# Fitting a minibinder to a Leptospira lipoprotein

The site on this TIGR04452 family lipoprotein from Leptospira poses two chemical problems at once. Its helices expose leucines and small residues that form a largely nonpolar surface, while arginines and aspartates sit close by. A binder has to cover the first kind of surface without leaving charges on the second stripped of water and partners.

Target sequence: MKYFKFLLFIFLFINCNNLGKSGIGEETILGRDIFDELNVYIGIFAQDVANDRVNYSRRLTDIAILSRWYDAMGVRYQKRDLSFNRKKAKSCITLTSSYLLATRDATGTLLLAAGCKLDPVAPYPLP

Starting 76-residue minibinder: SFDDEAEDALDAVLDFMREVAPDVEFEVVDEEIDEERERATYVISYKNRDGNTKYLKVEIFREDGEIMASISPAAQ

Structure prediction before any mutation:
Amino acid sequence: MKYFKFLLFIFLFINCNNLGKSGIGEETILGRDIFDELNVYIGIFAQDVANDRVNYSRRLTDIAILSRWYDAMGVRYQKRDLSFNRKKAKSCITLTSSYLLATRDATGTLLLAAGCKLDPVAPYPLP
Amino acid sequence: SFDDEAEDALDAVLDFMREVAPDVEFEVVDEEIDEERERATYVISYKNRDGNTKYLKVEIFREDGEIMASISPAAQ
Repeated sequence: MKYFKFLLFIFLFINCNNLGKSGIGEETILGRDIFDELNVYIGIFAQDVANDRVNYSRRLTDIAILSRWYDAMGVRYQKRDLSFNRKKAKSCITLTSSYLLATRDATGTLLLAAGCKLDPVAPYPLP
Repeated sequence: SFDDEAEDALDAVLDFMREVAPDVEFEVVDEEIDEERERATYVISYKNRDGNTKYLKVEIFREDGEIMASISPAAQ
């Protein structure tokens, strides 16, 4: 079986020590935290829509399209208790959210999210 | 050959993109294959919901014996 692995190449190598990276337990991030972070960006975008009187109707559909952002990135609500690689997850969130806010292109955001699809790390902690 | 593997990988990437965005049409508008380096770059165009043509770059390359794909924004 062939596997496609999508690599987000390089983002800015300069700084990015995430919180707790020196700690043993901070190499992962829970799906719920990824899901919640995406919801923040959807909320920011929705606020932007509320303020755009010219494009309001088109932007409402864009919000509905963004409901698929979780699925495209592999972090549906049902995976909230699974663990993911923290560095990759943060890179994917940054790529897609920065693109959305800079371009307002919901379609492109989904396509980039699909190219950055996350897989849970093993072992899978189930409740 | 790498050329064949890159075409198969691109087709799989395009199929996945169509699954994610089924009402969007994608077109390969540029192709650059370096068989010796085992790296291929494709530029894909689509129209966003504003009617603007947008571009994505799909890079296919071999890493540790496996074919890998990367999708990023393109400025064409």

All structures and binding effects described here come from computational prediction, not from laboratory measurement.

Each variant is made from the parent sequence, meaning the best design so far, and compared with it. Residues belong to the binder unless labelled as the target's.

## Y46K + D50E + E63K + M68E

Y46, on strand 2, hydrogen-bonds to target D105 and rests against target T107 and L111. Loop residue D50 forms salt bridges with target R58 and R59. E63, on strand 3, has no stable contact, and M68, on strand 4, grazes target K5.

This variant is predicted to bind more weakly than the parent sequence and is dropped. It has no reliable modelled placement. Losing the tyrosine's contacts is a plausible cause, but the four mutations cannot be separated.

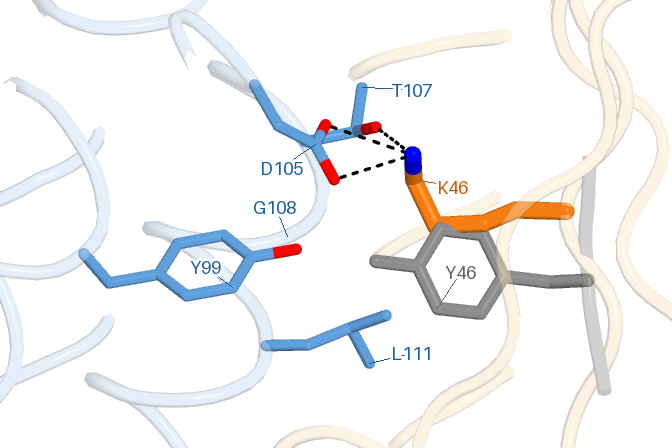
Y46K, with the old side chain in gray, the new one in orange, and target Y99, D105, T107 and L111 in blue. Here and below, any dashes link polar atoms that lie close in one sampled model; some don't hold up in repeat predictions, and the text doesn't count them.

## N48R

N48, on strand 2, lies against target D105. With N48R in place, the binder underperforms the parent sequence in the prediction and is set aside.

No dependable complex emerges to explain why. An acidic neighbor on the target is evidently not enough to make arginine useful.

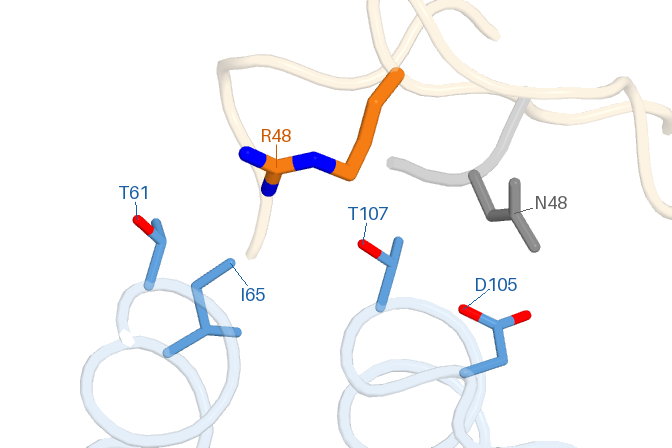
N48R overlaid on the earlier design's pose, with target T61, I65, D105 and T107.

## P73L

P73, on strand 4, nestles against target Y99 and L112. Predicted affinity for P73L is compromised, so proline stays.

The binder's position becomes uncertain. Leucine is also nonpolar, but it may fit poorly where the compact proline ring sits.

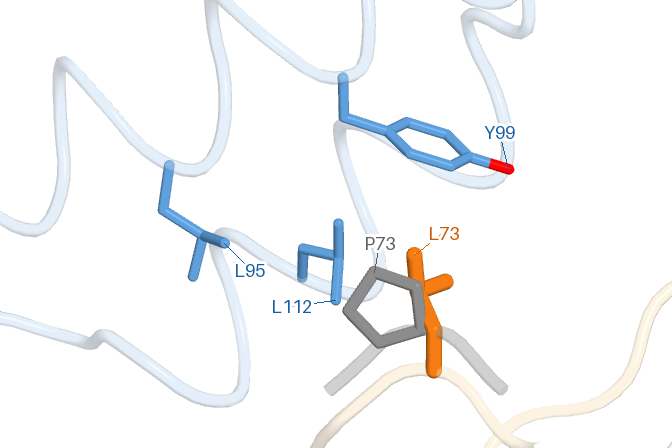
P73L beside target L95, Y99 and L112.

## N48H

Histidine replaces the asparagine that touches target D105. In terms of modelled binding, N48H is a step backward, and the parent sequence stands.

The ring may be awkward to accommodate, though there is no trustworthy geometry to confirm this.

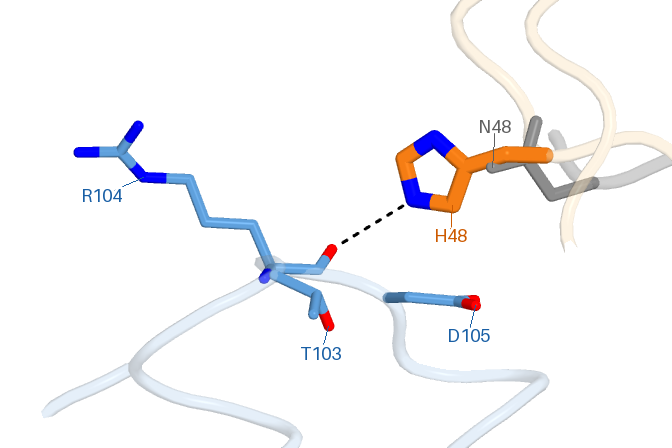
N48H near target T103, R104 and D105.

## D50Q

This mutation removes the loop charge that pairs with target R58 and R59. Computed binding is about the same, and D50 is retained.

The binder shifts, Q50 only brushes target R58 and R104, and R49 loses its hydrogen bond to the backbone of target R58. The salt bridges seem to contribute little overall, as often happens when water competes for the charges.

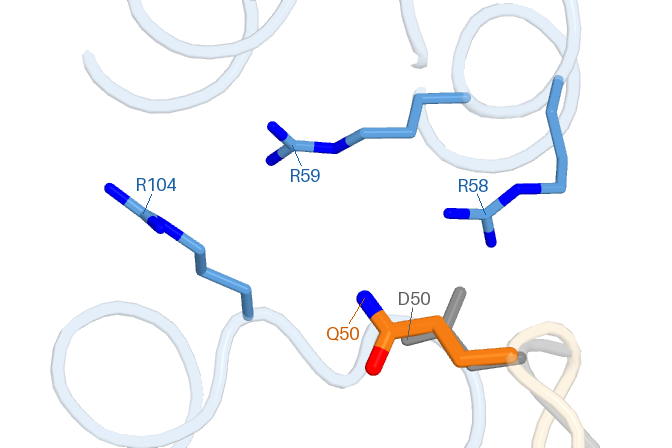
D50Q with target R58, R59 and R104.

## F16M

F16, on helix 1, contacts target F6 and A114. F16M greatly strengthens predicted binding and enters the parent sequence.

M16 keeps the contact with target A114 and gives up target F6. The binder repositions, and Y46 gains a hydrogen bond to target Y99. A flexible nonpolar chain may let the whole interface settle better than a rigid ring does, so look beyond the mutated residue when interpreting a result.

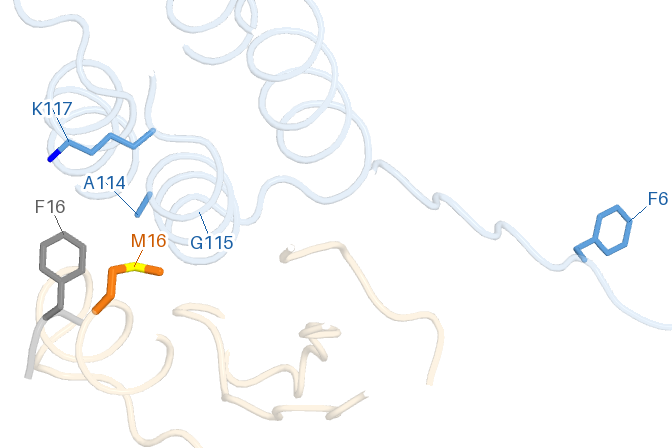
F16M among target F6, A114, G115 and K117.

## N48R in the M16 background

N48 still touches target D105 in the new parent sequence. The arginine variant is predicted to bind more weakly and is not kept.

R48 forms a salt bridge with target D62, and Y46 meets target G108 as the binder moves. However, R49 loses its own bridge to target D62, its contact with target T61 and its hydrogen bond to the backbone of target R58. The adjacent arginines may be competing for one partner.

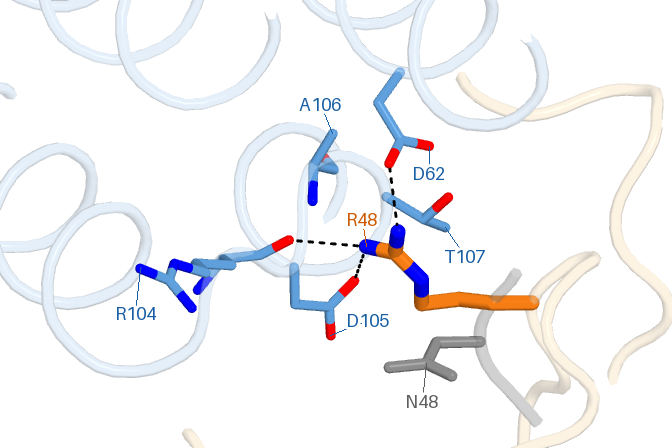
N48R with target D62, R104, D105 and T107.

## F26Y

Loop residue F26 leans on target L111. With F26Y in place, the binder roughly matches the parent sequence in predicted affinity, and phenylalanine remains.

Y26 touches the same leucine, suggesting that the ring does the work and the hydroxyl adds little.

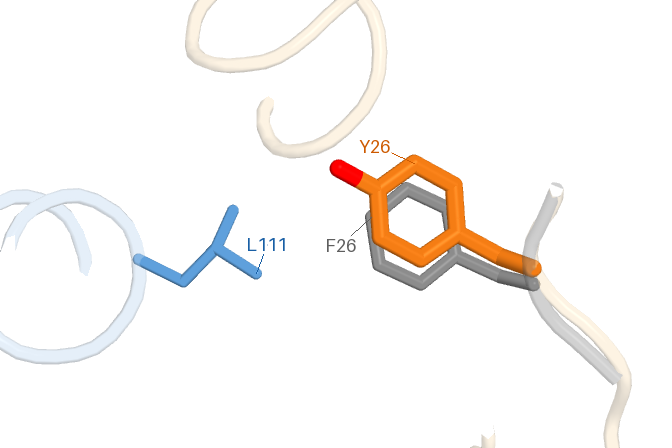
F26Y next to target L111.

## K57M

K57, on strand 3, makes no consistent contact with the target. Predicted affinity for K57M is essentially unaltered, and the mutation is not adopted.

Methionine finds no lasting partner either, which probably explains the indifference.

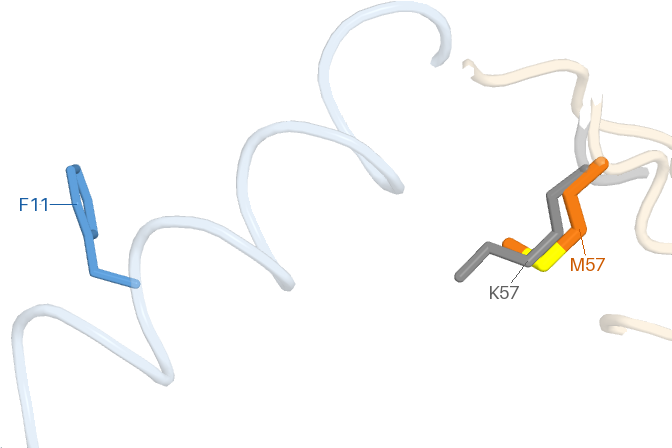
K57M shown with target F11.

## E19W + V24H + R39L + P73F

E19, on helix 1, skims target R68, and loop residue V24 skims target T107. R39, on strand 2, has no regular partner, while P73 now contacts target L95, Y99 and L112.

For modelled binding, this set is a large step backward and is discarded. The variant cannot be placed reliably. Added bulk at three positions may crowd the interface, but no single mutation can be blamed.

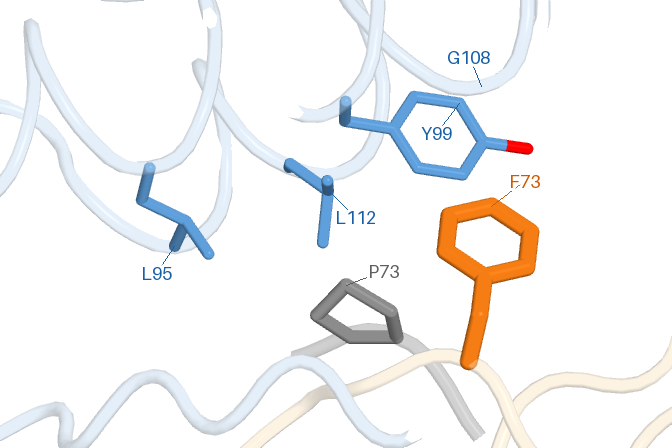
P73F with target L95, Y99, G108 and L112.

## A21M

A21, in the loop after helix 1, scarcely reaches target T107 and L111. The computation gives tighter binding for A21M, which is carried forward.

M21 settles against target I65, T107 and L111. The accompanying shift costs R49 its contact with target I65 and D50 its bridge to target R59. Filling underused space with a nonpolar chain apparently outweighs both losses.

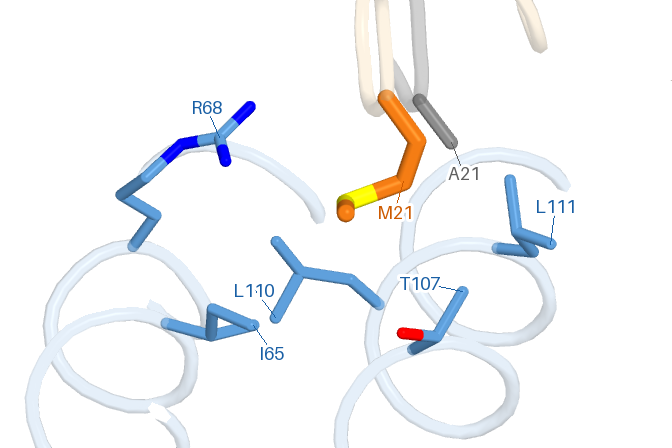
A21M among target I65, R68, T107, L110 and L111.

## N48R + R49N + F61W + I71L

N48 lies against target D105. Loop residue R49 pairs with target D62, touches target T61 and hydrogen-bonds to the backbone of target R58. F61, on strand 3, now lacks a stable contact, and I71, on strand 4, meets target G115.

Together these mutations strengthen predicted binding, and all four join the parent sequence.

In the adjusted complex, R48 bridges target D62 and D105, despite approaching the like charge of target R58. N49 hydrogen-bonds to that arginine, while D50 loses its salt bridge to it. L71 contacts target L111 and L112, Y46 adds packing against target D105, and W61 has no steady partner. Removing R49 may free R48 from competition, although the leucine could also account for the gain.

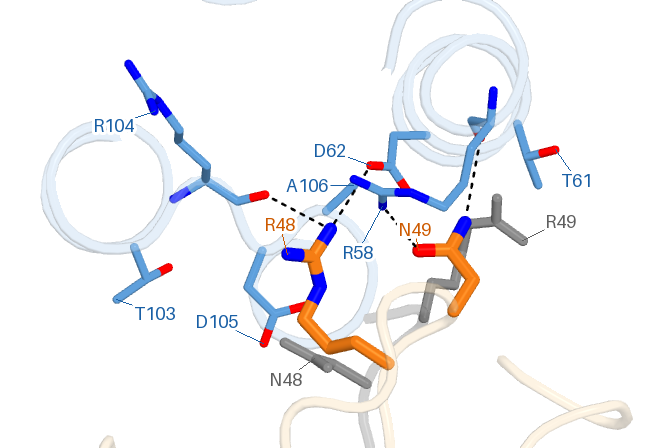
R49N and N48R with target R58, T61, D62 and D105.

## M17Y

M17, on helix 1, presses against target L111. The M17Y variant is predicted to bind far more weakly than the parent sequence and is rejected.

Y17 still touches that leucine, and new contacts appear, including a hydrogen bond from N49 to target D62. Yet V20 loses target L111, Y46 loses its hydrogen bond to the backbone of target G108, and R48 loses its bridge to target D62. The bulky ring probably disturbs the fit of other residues.

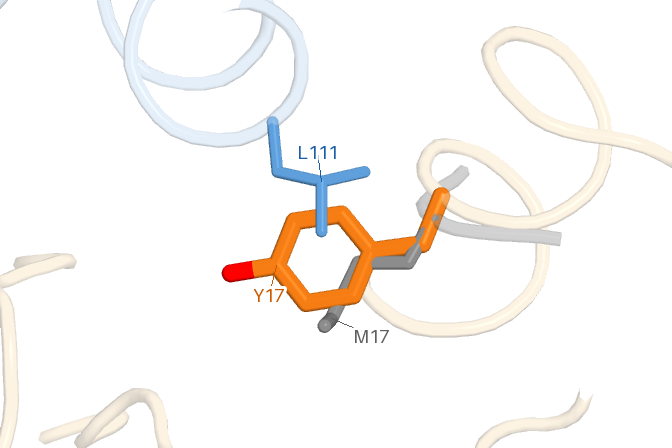
M17Y beside target L111.

## Y46F + N49T + K54T + L71A

Y46 hydrogen-bonds to target Y99, D105 and the G108 backbone, besides packing against the site. N49 bonds to target R58, K54 on strand 3 touches target D105, and L71 covers target L111 and L112.

With these mutations, the binder falls far below the parent sequence in the prediction, and none is kept. No credible bound arrangement emerges. Removing the tyrosine hydroxyl and shortening the leucine are both plausible costs, but neither is tested alone.

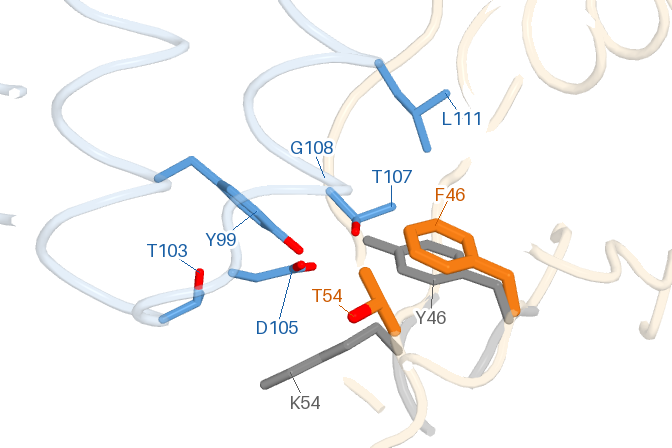
Y46F and K54T overlaid on the earlier design's pose, with target Y99, D105, G108 and L111.

## M16V + E19D + Y46I + R48F

M16 contacts target A114, and E19 grazes target R68. Y46 supplies hydrogen bonds to target Y99, D105 and G108, while R48 pairs with target D62 and D105.

Predicted affinity is severely compromised, so the parent sequence stays. The binding geometry is unresolved. Isoleucine and phenylalanine cannot reproduce those polar interactions, which may matter, although the helix mutations could contribute too.

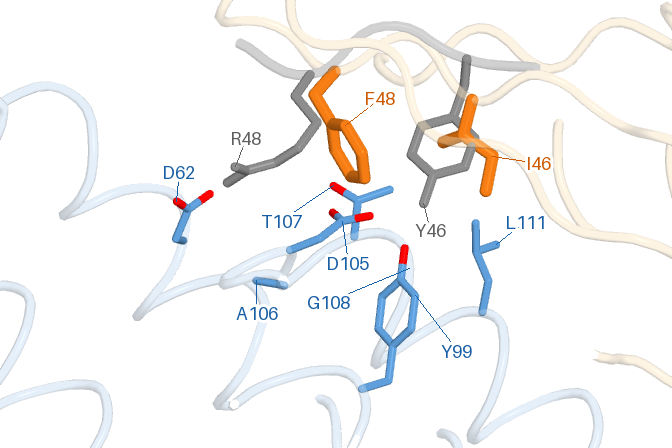
R48F and Y46I overlaid on the earlier design's pose, with target D62, Y99, D105 and L111.

## S72A

S72, on strand 4, lightly touches target L112. In modelled binding, S72A is neither a clear gain nor a loss, and serine is retained.

Alanine makes the same marginal contact, so the hydroxyl appears dispensable.

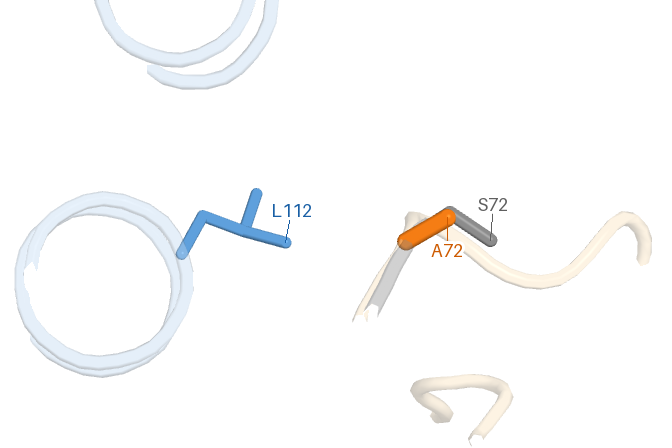
S72A near target L112.

## P73F

Here the proline against target L95, Y99 and L112 becomes phenylalanine without accompanying mutations. Computed binding is weaker, and P73 stays.

F73 touches target L95, S98 and Y99 but loses target L112, while the binder shifts and L56 reaches target Y99. As with leucine, a larger side chain seems to fit less well than proline.

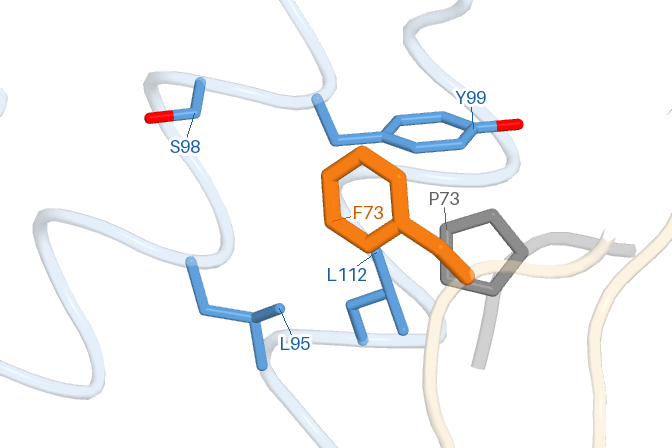
P73F among target L95, S98, Y99 and L112.

## F26Y in the updated parent sequence

F26 still rests on target L111, a contact now shared with M21. F26Y leaves predicted binding much as it is and is not carried forward.

The binder moves, but Y26 keeps the same partner. Either ring seems acceptable in both backgrounds.

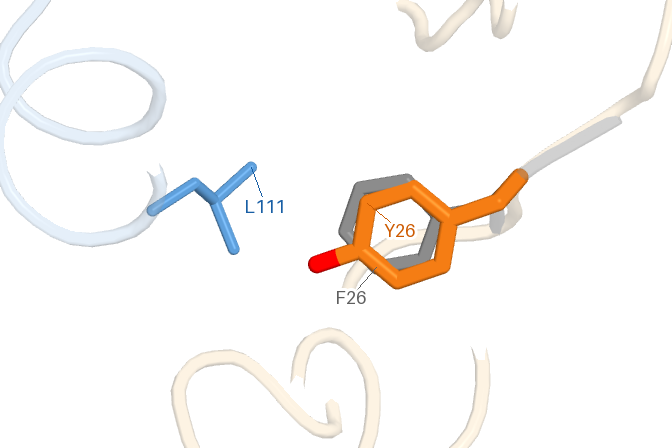
F26Y with target L111.

## M16Q

M16 sits against target A114, and glutamine offers similar length with a polar tip. This variant is predicted to bind far more weakly, so methionine remains.

Q16 hydrogen-bonds to the backbone of target A114, and the shifted binder gains some packing elsewhere. However, V20 leaves target L111, Y46 loses its bond to target G108, and R48 loses its bridge to target D62. The same losses accompany M17Y, suggesting that helix 1 helps position the rest of the interface.

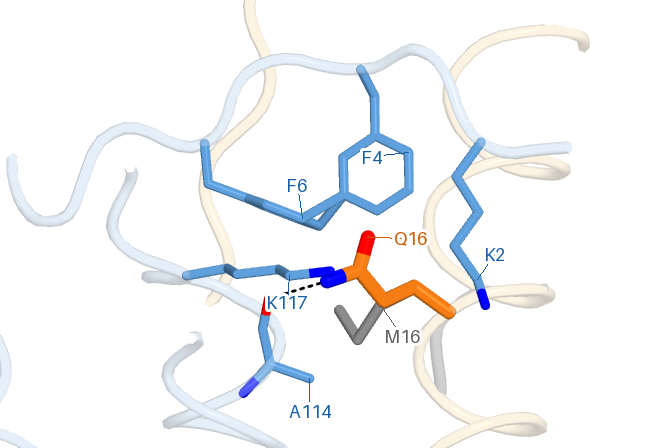
M16Q with the old binder overlaid on the new pose, showing target F4, F6, A114 and K117.

## The resulting design

The best design carries F16M + A21M + N48R + R49N + F61W + I71L. It is predicted to bind far more strongly than the starting binder, and its interface is modelled with confidence.

Final sequence: SFDDEAEDALDAVLDMMREVMPDVEFEVVDEEIDEERERATYVISYKRNDGNTKYLKVEIWREDGEIMASLSPAAQ

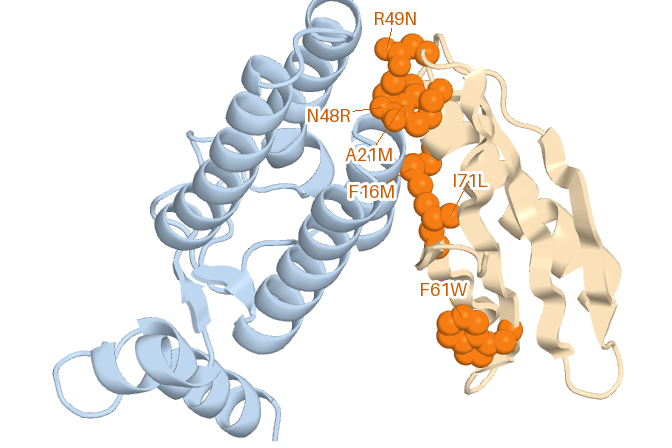
The whole final complex, with the target in pale blue, the binder in pale orange and side chains that differ from the start as orange spheres.

## What this target wants from a binder

The predictions favor nonpolar coverage of target L111 and its neighbors, supplied by M17, V20, M21, F26, L56 and L71. The clearest individual gains come from flexible methionines at position 16, against target A114, and position 21, reaching target I65, T107 and L111. Position 26 accepts phenylalanine or tyrosine, while position 73 favors compact proline.

On the polar side, the predictions favor a design with Y46, which both packs and hydrogen-bonds, although its replacements are tested only in combinations. Arginine at 48 can span target D62 and D105, but it is favored only in the set that also brings N49, W61 and L71.

The computed results argue against phenylalanine or glutamine at 16, tyrosine at 17, larger side chains at 73, and adjacent arginines at 48 and 49. Judge any new hydrogen bond or salt bridge together with the contacts it displaces.